# Shaping a nanobody against a nematode saposin-like protein

The target is a saposin B-type domain-containing protein from Strongyloidea, a group of parasitic nematodes. The site in question is a helical surface that mixes nonpolar, polar and acidic residues.

Target sequence: MQTLLTTISSILLALSSAQKDGMMCSFCMTIVANTQDAYGPAIENTTDLELLRYFQKECPRYAVKSTMLAGECEYLVSEHPLVFFRDLRTGKSPLDTCMDCGSC

The binder is a nanobody (VHH) of 123 residues, and it starts as: DVQLVESGGGLVQPGGSLRLSCAASGFTFSTYSMGWFRQAPGKEREFIGGISKNGLFKYYAVSVKGRFTISRDNSKNTLYLQMNSLRPEDTAVYYCAAGRRPAQFSESQYDYWGQGTLVTVSS

Structure prediction before any mutation:
Amino acid sequence: MQTLLTTISSILLALSSAQKDGMMCSFCMTIVANTQDAYGPAIENTTDLELLRYFQKECPRYAVKSTMLAGECEYLVSEHPLVFFRDLRTGKSPLDTCMDCGSC
Amino acid sequence: DVQLVESGGGLVQPGGSLRLSCAASGFTFSTYSMGWFRQAPGKEREFIGGISKNGLFKYYAVSVKGRFTISRDNSKNTLYLQMNSLRPEDTAVYYCAAGRRPAQFSESQYDYWGQGTLVTVSS
Repeated sequence: MQTLLTTISSILLALSSAQKDGMMCSFCMTIVANTQDAYGPAIENTTDLELLRYFQKECPRYAVKSTMLAGECEYLVSEHPLVFFRDLRTGKSPLDTCMDCGSC
Repeated sequence: DVQLVESGGGLVQPGGSLRLSCAASGFTFSTYSMGWFRQAPGKEREFIGGISKNGLFKYYAVSVKGRFTISRDNSKNTLYLQMNSLRPEDTAVYYCAAGRRPAQFSESQYDYWGQGTLVTVSS
């Protein structure tokens, strides 16, 4: 009884933590989806430098519509480049990518 | 006592070039995003360009894109603005600003401001 309640509480806390910032999560998933659309299957063959160059151009373009969206773009590339680029190249879903980067 | 000090302003003919510098002190320059703004007489201060703390991301107002280049040297605590192909409408006081947040077009997102340097573009 106590062990099961403790386990359920831990699962509920983990699920609650995954919901903590829906705005940044949504921005991250938009960025991932847009990148998957831009490259299609060719993303698998990109280098870190190619992806960096892509985002150096793309993040400022997001700022035309939303400075918060552009800020999330900078964050992913500046703070989580290895995880972010790996997950893009391996074709992870937008949600899984953004959970790995801490935005979801 | 934080200071941002702009320099390099002056009088230049249309089509000319100027390079502005902004020397920073009193804070850890490399942890701040930087921006350039300008204010012409009787107008609101407008965003010109911004640069992320690590220099990877550069932002430009449409009116200056392709003509102006923002850069920074974190080892010298200095922000730069290279202005090429200057036009009379570029005449303004130019300000540098420092803020902790990325992608900053709004003045309200900047914590520290310089006092400005005058650029006059005239025949």

Numbering runs sequentially along each chain and does not follow an antibody scheme. All structures and effects on binding here come from computation, with no experiment behind them.

In the starting model, the binder's CDR2 loop meets target residues including Gln56, Pro60, Glu74 and Glu79, while CDR3 lies against Ala63, Thr67, Gly71 and Glu74. Each mutant is built on, and compared with, the current lead, meaning the best design so far.

## 1. A103Y and F105S

Binder Ala103 makes a backbone hydrogen bond to target Glu74, and binder Phe105 rests on target Ala63 and Thr67. What happens when the first grows and the second shrinks?

Result: The mutant is less likely to bind, by the model, and has no reliable pose. Either a crowded tyrosine or the missing phenyl ring could be responsible.

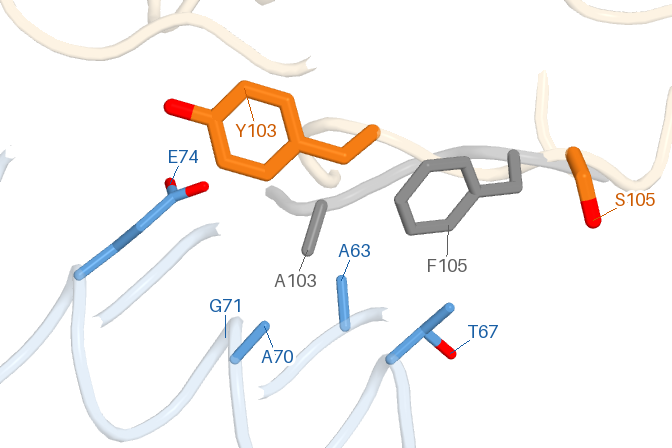
A103Y and F105S laid onto the earlier pose near target Ala63, Thr67 and Glu74, with old side chains gray, new ones orange and target residues blue. The close-ups each come from a single predicted structure, whose polar contacts are dashed; a bond that most other predictions lack is treated as absent in the text.

## 2. S52D and Y59A

Binder Ser52 grazes target Glu74. Binder Tyr59 hydrogen-bonds to that glutamate and packs against it, along with target Pro60, Ala63 and Ala70. How do aspartate and alanine compare?

Result: The pair is expected to hurt, and the binder's placement becomes uncertain. Alanine removes both ring and hydroxyl, while aspartate may repel Glu74.

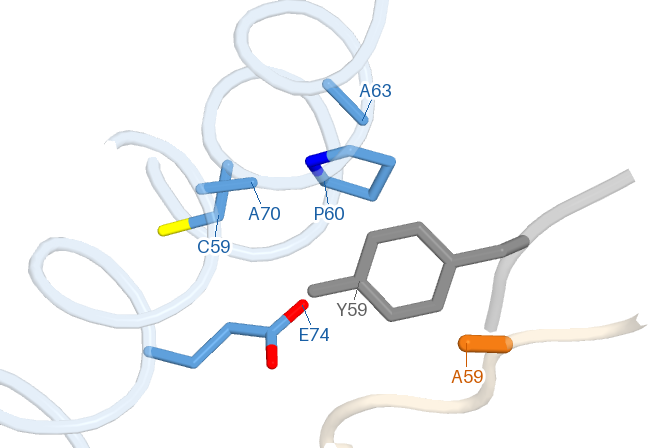
Y59A beside target Pro60, Ala63, Ala70 and Glu74.

## 3. F57Y and F105Y

Binder Phe57 nestles against target Gln56, Cys59, Glu74 and Val77, and binder Phe105 covers target Ala63 and Thr67. What does a hydroxyl on each ring do?

Result: By the model, binding becomes less likely, with no dependable pose. At least one ring may lack the room or the polar partner that a hydroxyl needs.

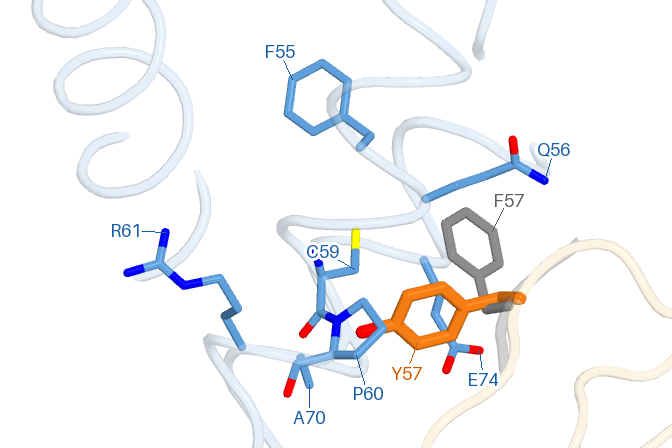
F57Y laid onto the earlier pose, with target Phe55, Gln56, Cys59 and Glu74.

## 4. L56T

Binder Leu56 hydrogen-bonds to target Gln56 through its backbone. Does its side chain matter?

Result: Threonine is expected to hurt, so the starting design remains the current lead. No trustworthy pose explains why, though branching close to the backbone might alter the loop's shape.

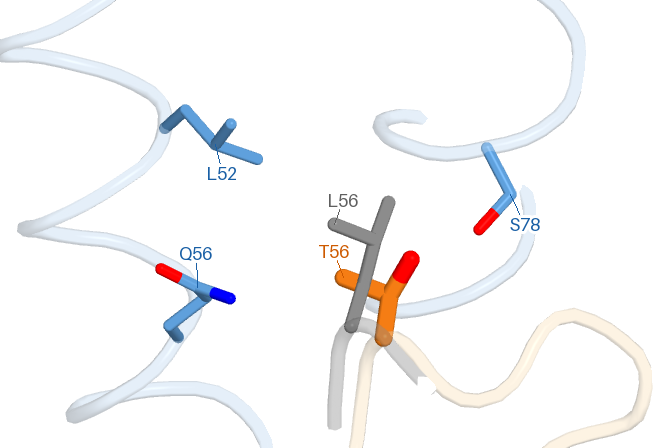
L56T near target Leu52, Gln56 and Ser78.

## 5. N54D

Binder Asn54, in CDR2, only brushes target Ser78. What follows when it keeps its size but takes on a negative charge?

Result: The mutant is far more likely to bind, by the model, and becomes the current lead. Asp54 hydrogen-bonds to Ser78, while binder Phe105 loses its packing against target Thr67. A carboxylate is a strong acceptor for a serine hydroxyl, which may account for the gain.

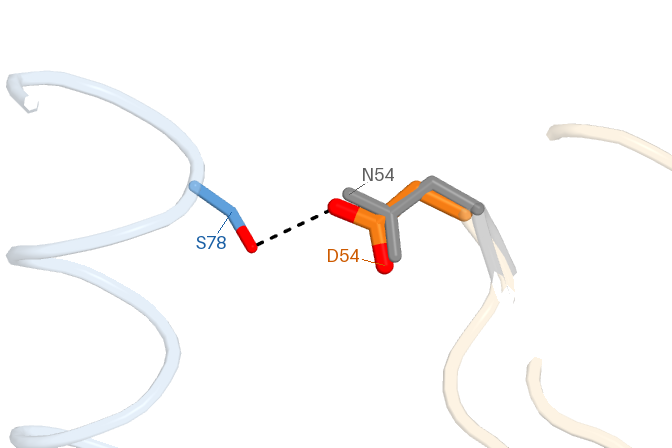
N54D next to target Ser78.

## 6. F57M and Y59K

Binder Phe57 contacts target Gln56, Cys59, Glu74 and Val77. Binder Tyr59 lies on target Pro60 and Ala63 and hydrogen-bonds to Glu74. Can two flexible chains stand in for the rings?

Result: These substitutions are expected to hurt badly, and no clear pose emerges. Lysine could in principle pair with Glu74, but neither replacement offers the flat surface that this patch seems to favor.

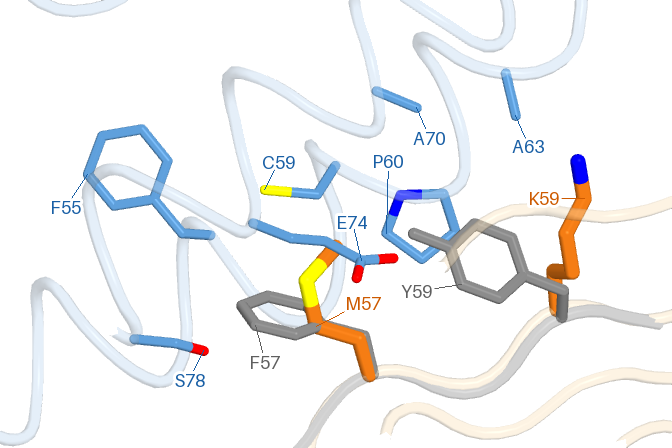
F57M and Y59K laid onto the earlier pose, with target Cys59, Pro60, Ala63 and Glu74.

## 7. D54Q and P102Y

Binder Asp54 bonds to target Ser78, and binder Pro102 in CDR3 lightly touches target Gly71 and Glu74. What do larger residues do here?

Result: Binding is far less likely, by the model, which cannot place the mutant with confidence. Glutamine removes the charge at 54 and tyrosine trades a loop constraint for bulk, so either could contribute.

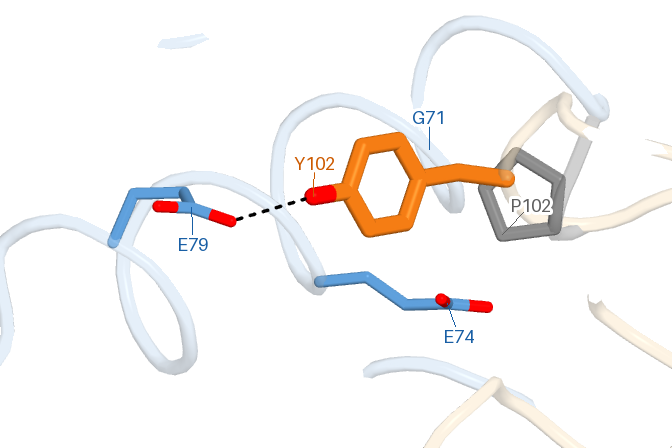
P102Y near target Gly71, Glu74 and Glu79.

## 8. A103V and Q104E

In the current lead, binder Ala103 sits against target Thr67, and binder Gln104 just reaches target Ala63 and Thr67. How does CDR3 respond to a branched residue and an acid?

Result: The pair is expected to help and joins N54D in the current lead. Glu104 hydrogen-bonds to Thr67, binder Phe105 regains its packing there, and Val103 only skims Thr67 and target Glu74. The loop may be better seated, though neither substitution can be credited alone.

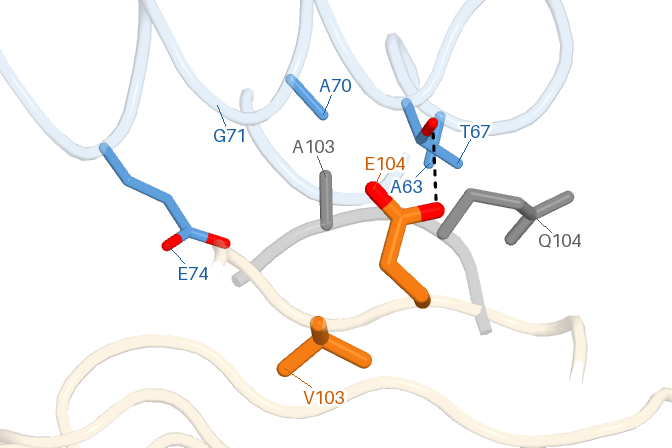
A103V and Q104E with target Ala63, Thr67 and Glu74.

## 9. D54S

Binder Asp54 still hydrogen-bonds to target Ser78. Can serine, also small and polar, do the same job?

Result: The model finds this mutant much less likely to bind and gives it no reliable pose. Since the substitution comes alone, it suggests that aspartate's charge, reach or both matter.

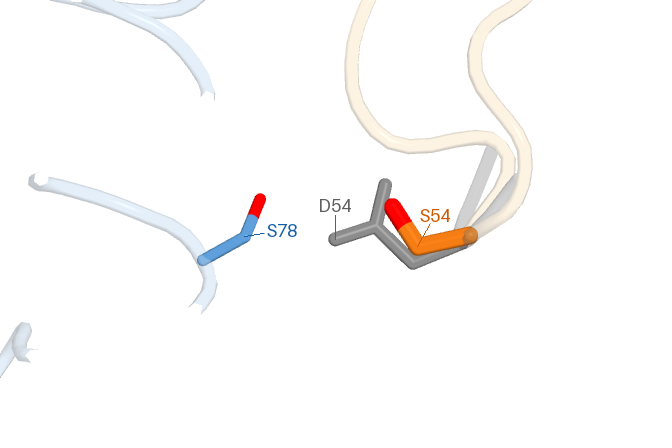
D54S beside target Ser78.

## 10. K53R and F105L

Binder Lys53 forms a salt bridge with target Glu79, and binder Phe105 leans on target Ala63 and Thr67. What comes of replacing each with a chemical relative?

Result: The change is expected to hurt. Arg53 keeps the salt bridge, whereas Leu105 has no lasting contact with the target. That points toward the lost ring, although arginine may share the blame.

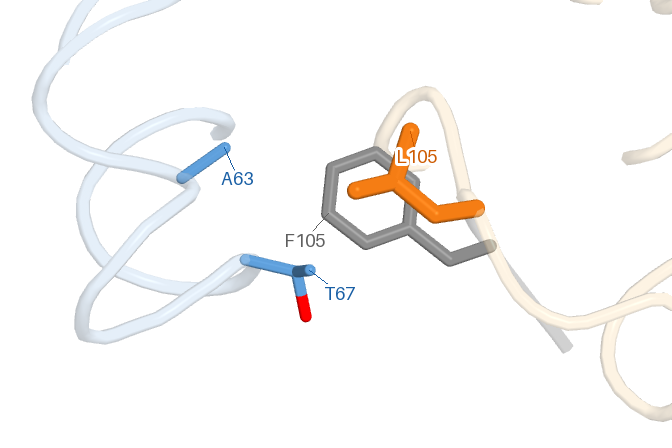
F105L with target Ala63 and Thr67.

## 11. G99I and E107A

Binder Gly99 and Glu107 belong to CDR3, and neither touches the target consistently. Does changing them make a difference?

Result: Together they are expected to help greatly, and both enter the current lead. Neither new residue makes steady contact, so the contacts do not explain the gain. Isoleucine might restrict the loop's motion, or removing an acid might ease repulsion from the site's glutamates.

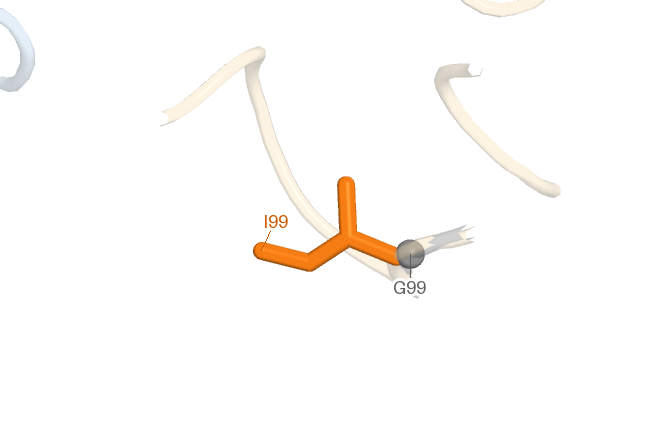
G99I, with no target residue close enough to be drawn.

## 12. D54H and Y59M

Binder Asp54 pairs with target Ser78, while binder Tyr59 packs against target Pro60, Ala63 and Glu74 and hydrogen-bonds to the last. How do histidine and methionine fare?

Result: By the model, the mutant is far less likely to bind, and its pose is unresolved. Losing the carboxylate, the phenol ring or both probably undermines CDR2's fit.

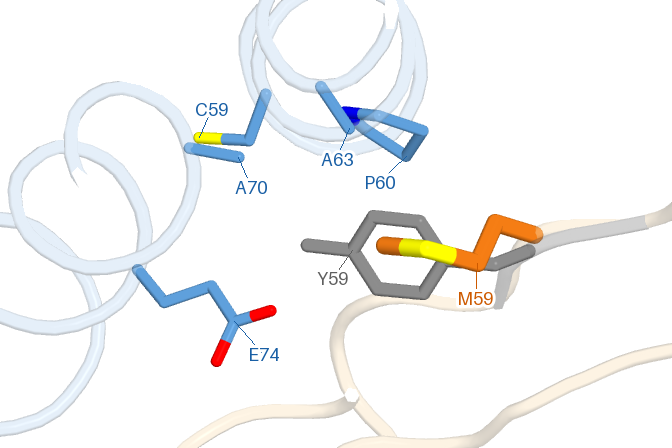
Y59M laid onto the earlier pose, with target Pro60, Ala63 and Glu74.

## 13. G55T and V103P

Binder Gly55 in CDR2 has no consistent target contact, and binder Val103 grazes target Thr67. What is the effect of limiting backbone freedom in both loops?

Result: It is expected to hurt. Thr55 makes no steady contact, Pro103 brushes target Thr67 and Glu74, and binder Pro102 gains packing against Glu74. These contacts offer no clear cause, but strain in either loop is possible.

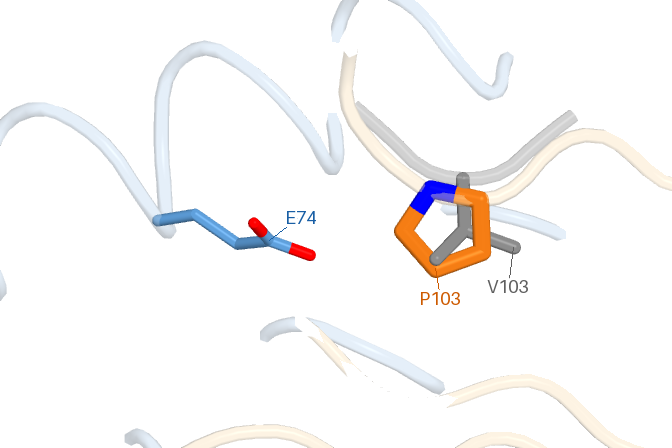
V103P near target Glu74.

## 14. S52T and F105W

Binder Ser52 sits at the edge of target Glu74, and binder Phe105 rests on target Ala63 and Thr67. Is there room for a bigger version of each?

Result: Binding becomes much less likely, by the model, with no convincing pose. The extra methyl group or the wider indole ring may not fit.

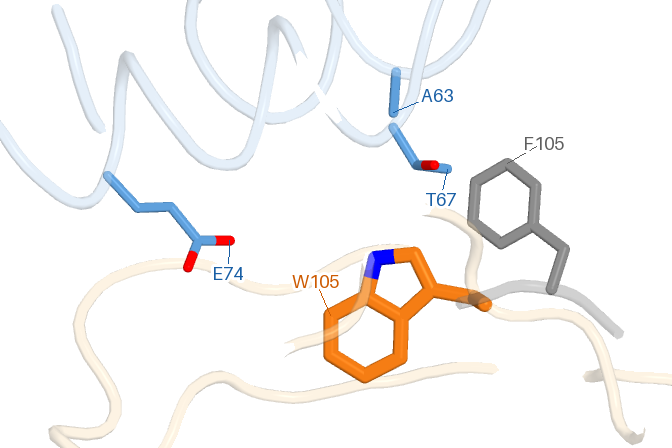
F105W laid onto the earlier pose, with target Ala63, Thr67 and Glu74.

## 15. V103A and E104Q

Binder Val103 lightly touches target Thr67, and binder Glu104 hydrogen-bonds to it. What happens if both revert to their starting residues?

Result: The reversal is expected to hurt a great deal. Ala103 still grazes Thr67 and Gln104 still bonds to it, so the contacts leave the drop unexplained. A charged acceptor may make the better bond, or valine may help shape the loop.

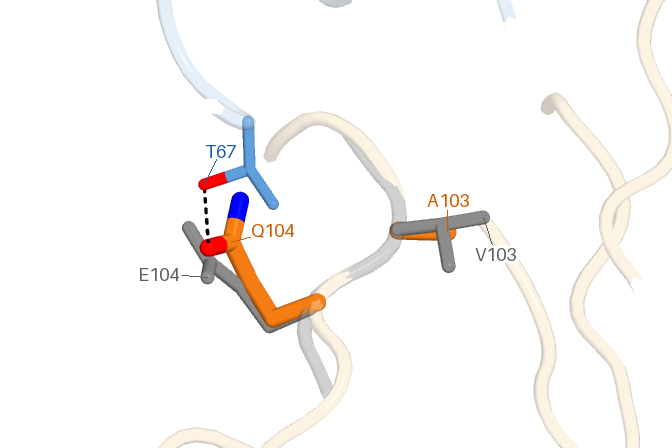
V103A and E104Q beside target Thr67.

## 16. S52Y and F57M

Binder Ser52 makes slight contact with target Glu74, while binder Phe57 now packs among target Phe55, Gln56, Cys59, Glu74 and Val77. What if CDR2 gains a ring at 52 and gives one up at 57?

Result: The model rates binding far less likely and settles on no firm pose. Tyrosine may crowd the interface, and methionine may fill the ring's space poorly.

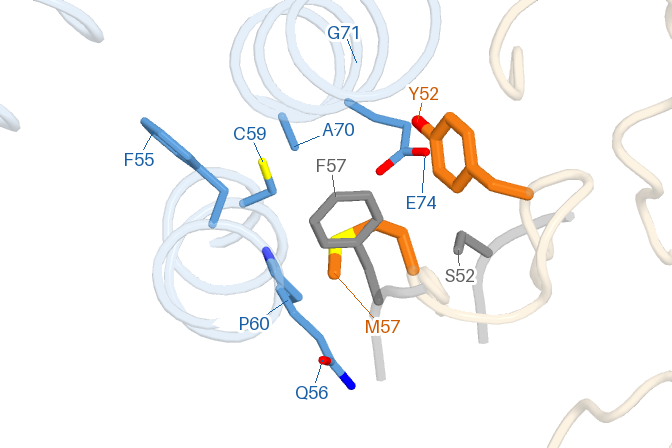
S52Y and F57M with target Phe55, Gln56, Cys59 and Glu74.

## 17. D54N

Binder Asp54 hydrogen-bonds to target Ser78. With CDR3 altered, how does the original asparagine compare?

Result: The mutant is less likely to bind, by the model. Asn54 also hydrogen-bonds to Ser78 here, so simply having the bond cannot explain aspartate's advantage. The negative charge probably matters, perhaps by strengthening that bond.

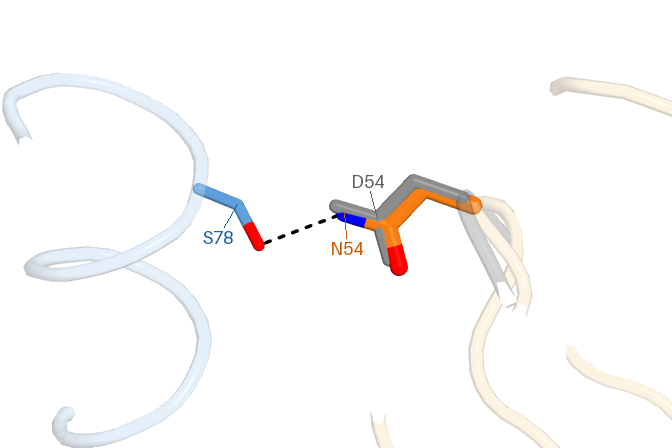
D54N next to target Ser78.

## 18. S52F and F57Y

Binder Ser52 skims target Glu74, and binder Phe57 lies against target Phe55, Gln56, Cys59, Glu74 and Val77. Can the site accommodate rings at both positions?

Result: This pair is expected to hurt severely, leaving no dependable pose. Bulk at 52 or a poorly placed hydroxyl at 57 could each be the cause.

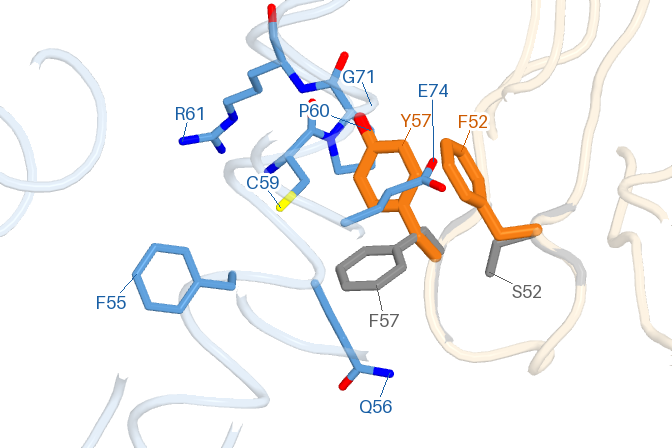
S52F and F57Y laid onto the earlier pose, with target Phe55, Gln56, Cys59 and Glu74.

## 19. E104R

Binder Glu104 hydrogen-bonds to target Thr67. What does reversing its charge do?

Result: By the model, arginine makes binding far less likely. It loses the hydrogen bond and only brushes Thr67. Glutamate and glutamine can both accept a bond from threonine's hydroxyl, so arginine's longer, donor-only side chain is probably a poor match.

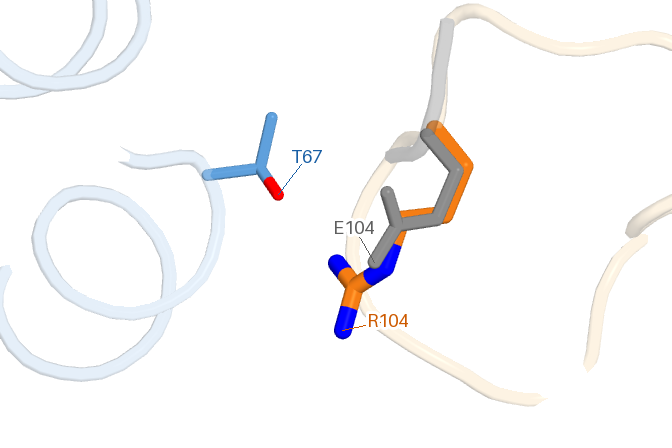
E104R beside target Thr67.

## The final design

The best design overall is mutant 11, which carries N54D, G99I, A103V, Q104E and E107A. By the model, it is far more likely to bind than the starting nanobody, and its interface is predicted with confidence.

Final sequence: DVQLVESGGGLVQPGGSLRLSCAASGFTFSTYSMGWFRQAPGKEREFIGGISKDGLFKYYAVSVKGRFTISRDNSKNTLYLQMNSLRPEDTAVYYCAAIRRPVEFSASQYDYWGQGTLVTVSS

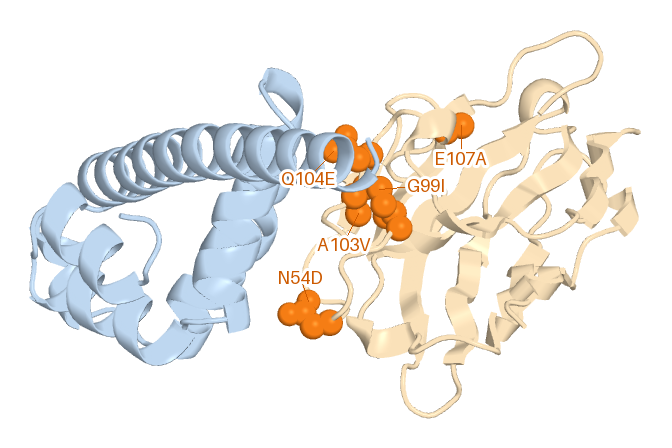
The whole final complex, with the target pale blue, the binder pale orange and the side chains that differ from the start as orange spheres.

## What this target wants from a binder

The predictions favor three aromatic binder residues against the helices. Phe57 packs among target Phe55, Gln56, Cys59, Glu74 and Val77. Tyr59 covers target Pro60 and Ala63 and hydrogen-bonds to Glu74, and Phe105 lies on target Ala63 and Thr67. Every mutant that alters one of these rings fares worse, although each also carries a second substitution.

Around the rings, the model prefers acids facing the target's hydroxyls: binder Asp54 at target Ser78, and binder Glu104 at target Thr67. The evidence is clearest at 54, where aspartate beats both asparagine and serine in single substitutions. A salt bridge from binder Lys53 to target Glu79, a backbone bond from binder Leu56 to target Gln56, and binder Pro102 resting on target Gly71 complete the interface. Within CDR3, the predictions also favor Val103 together with Glu104, and Ile99 together with Ala107, though that last pair has no steady target contact.

The predictions argue against removing the binder's acid at 54, placing arginine at 104 or placing threonine at 56. With less certainty, because the substitutions come in pairs, they also discourage replacing any of the three rings, enlarging Ser52, or combining threonine at 55 with proline at 103.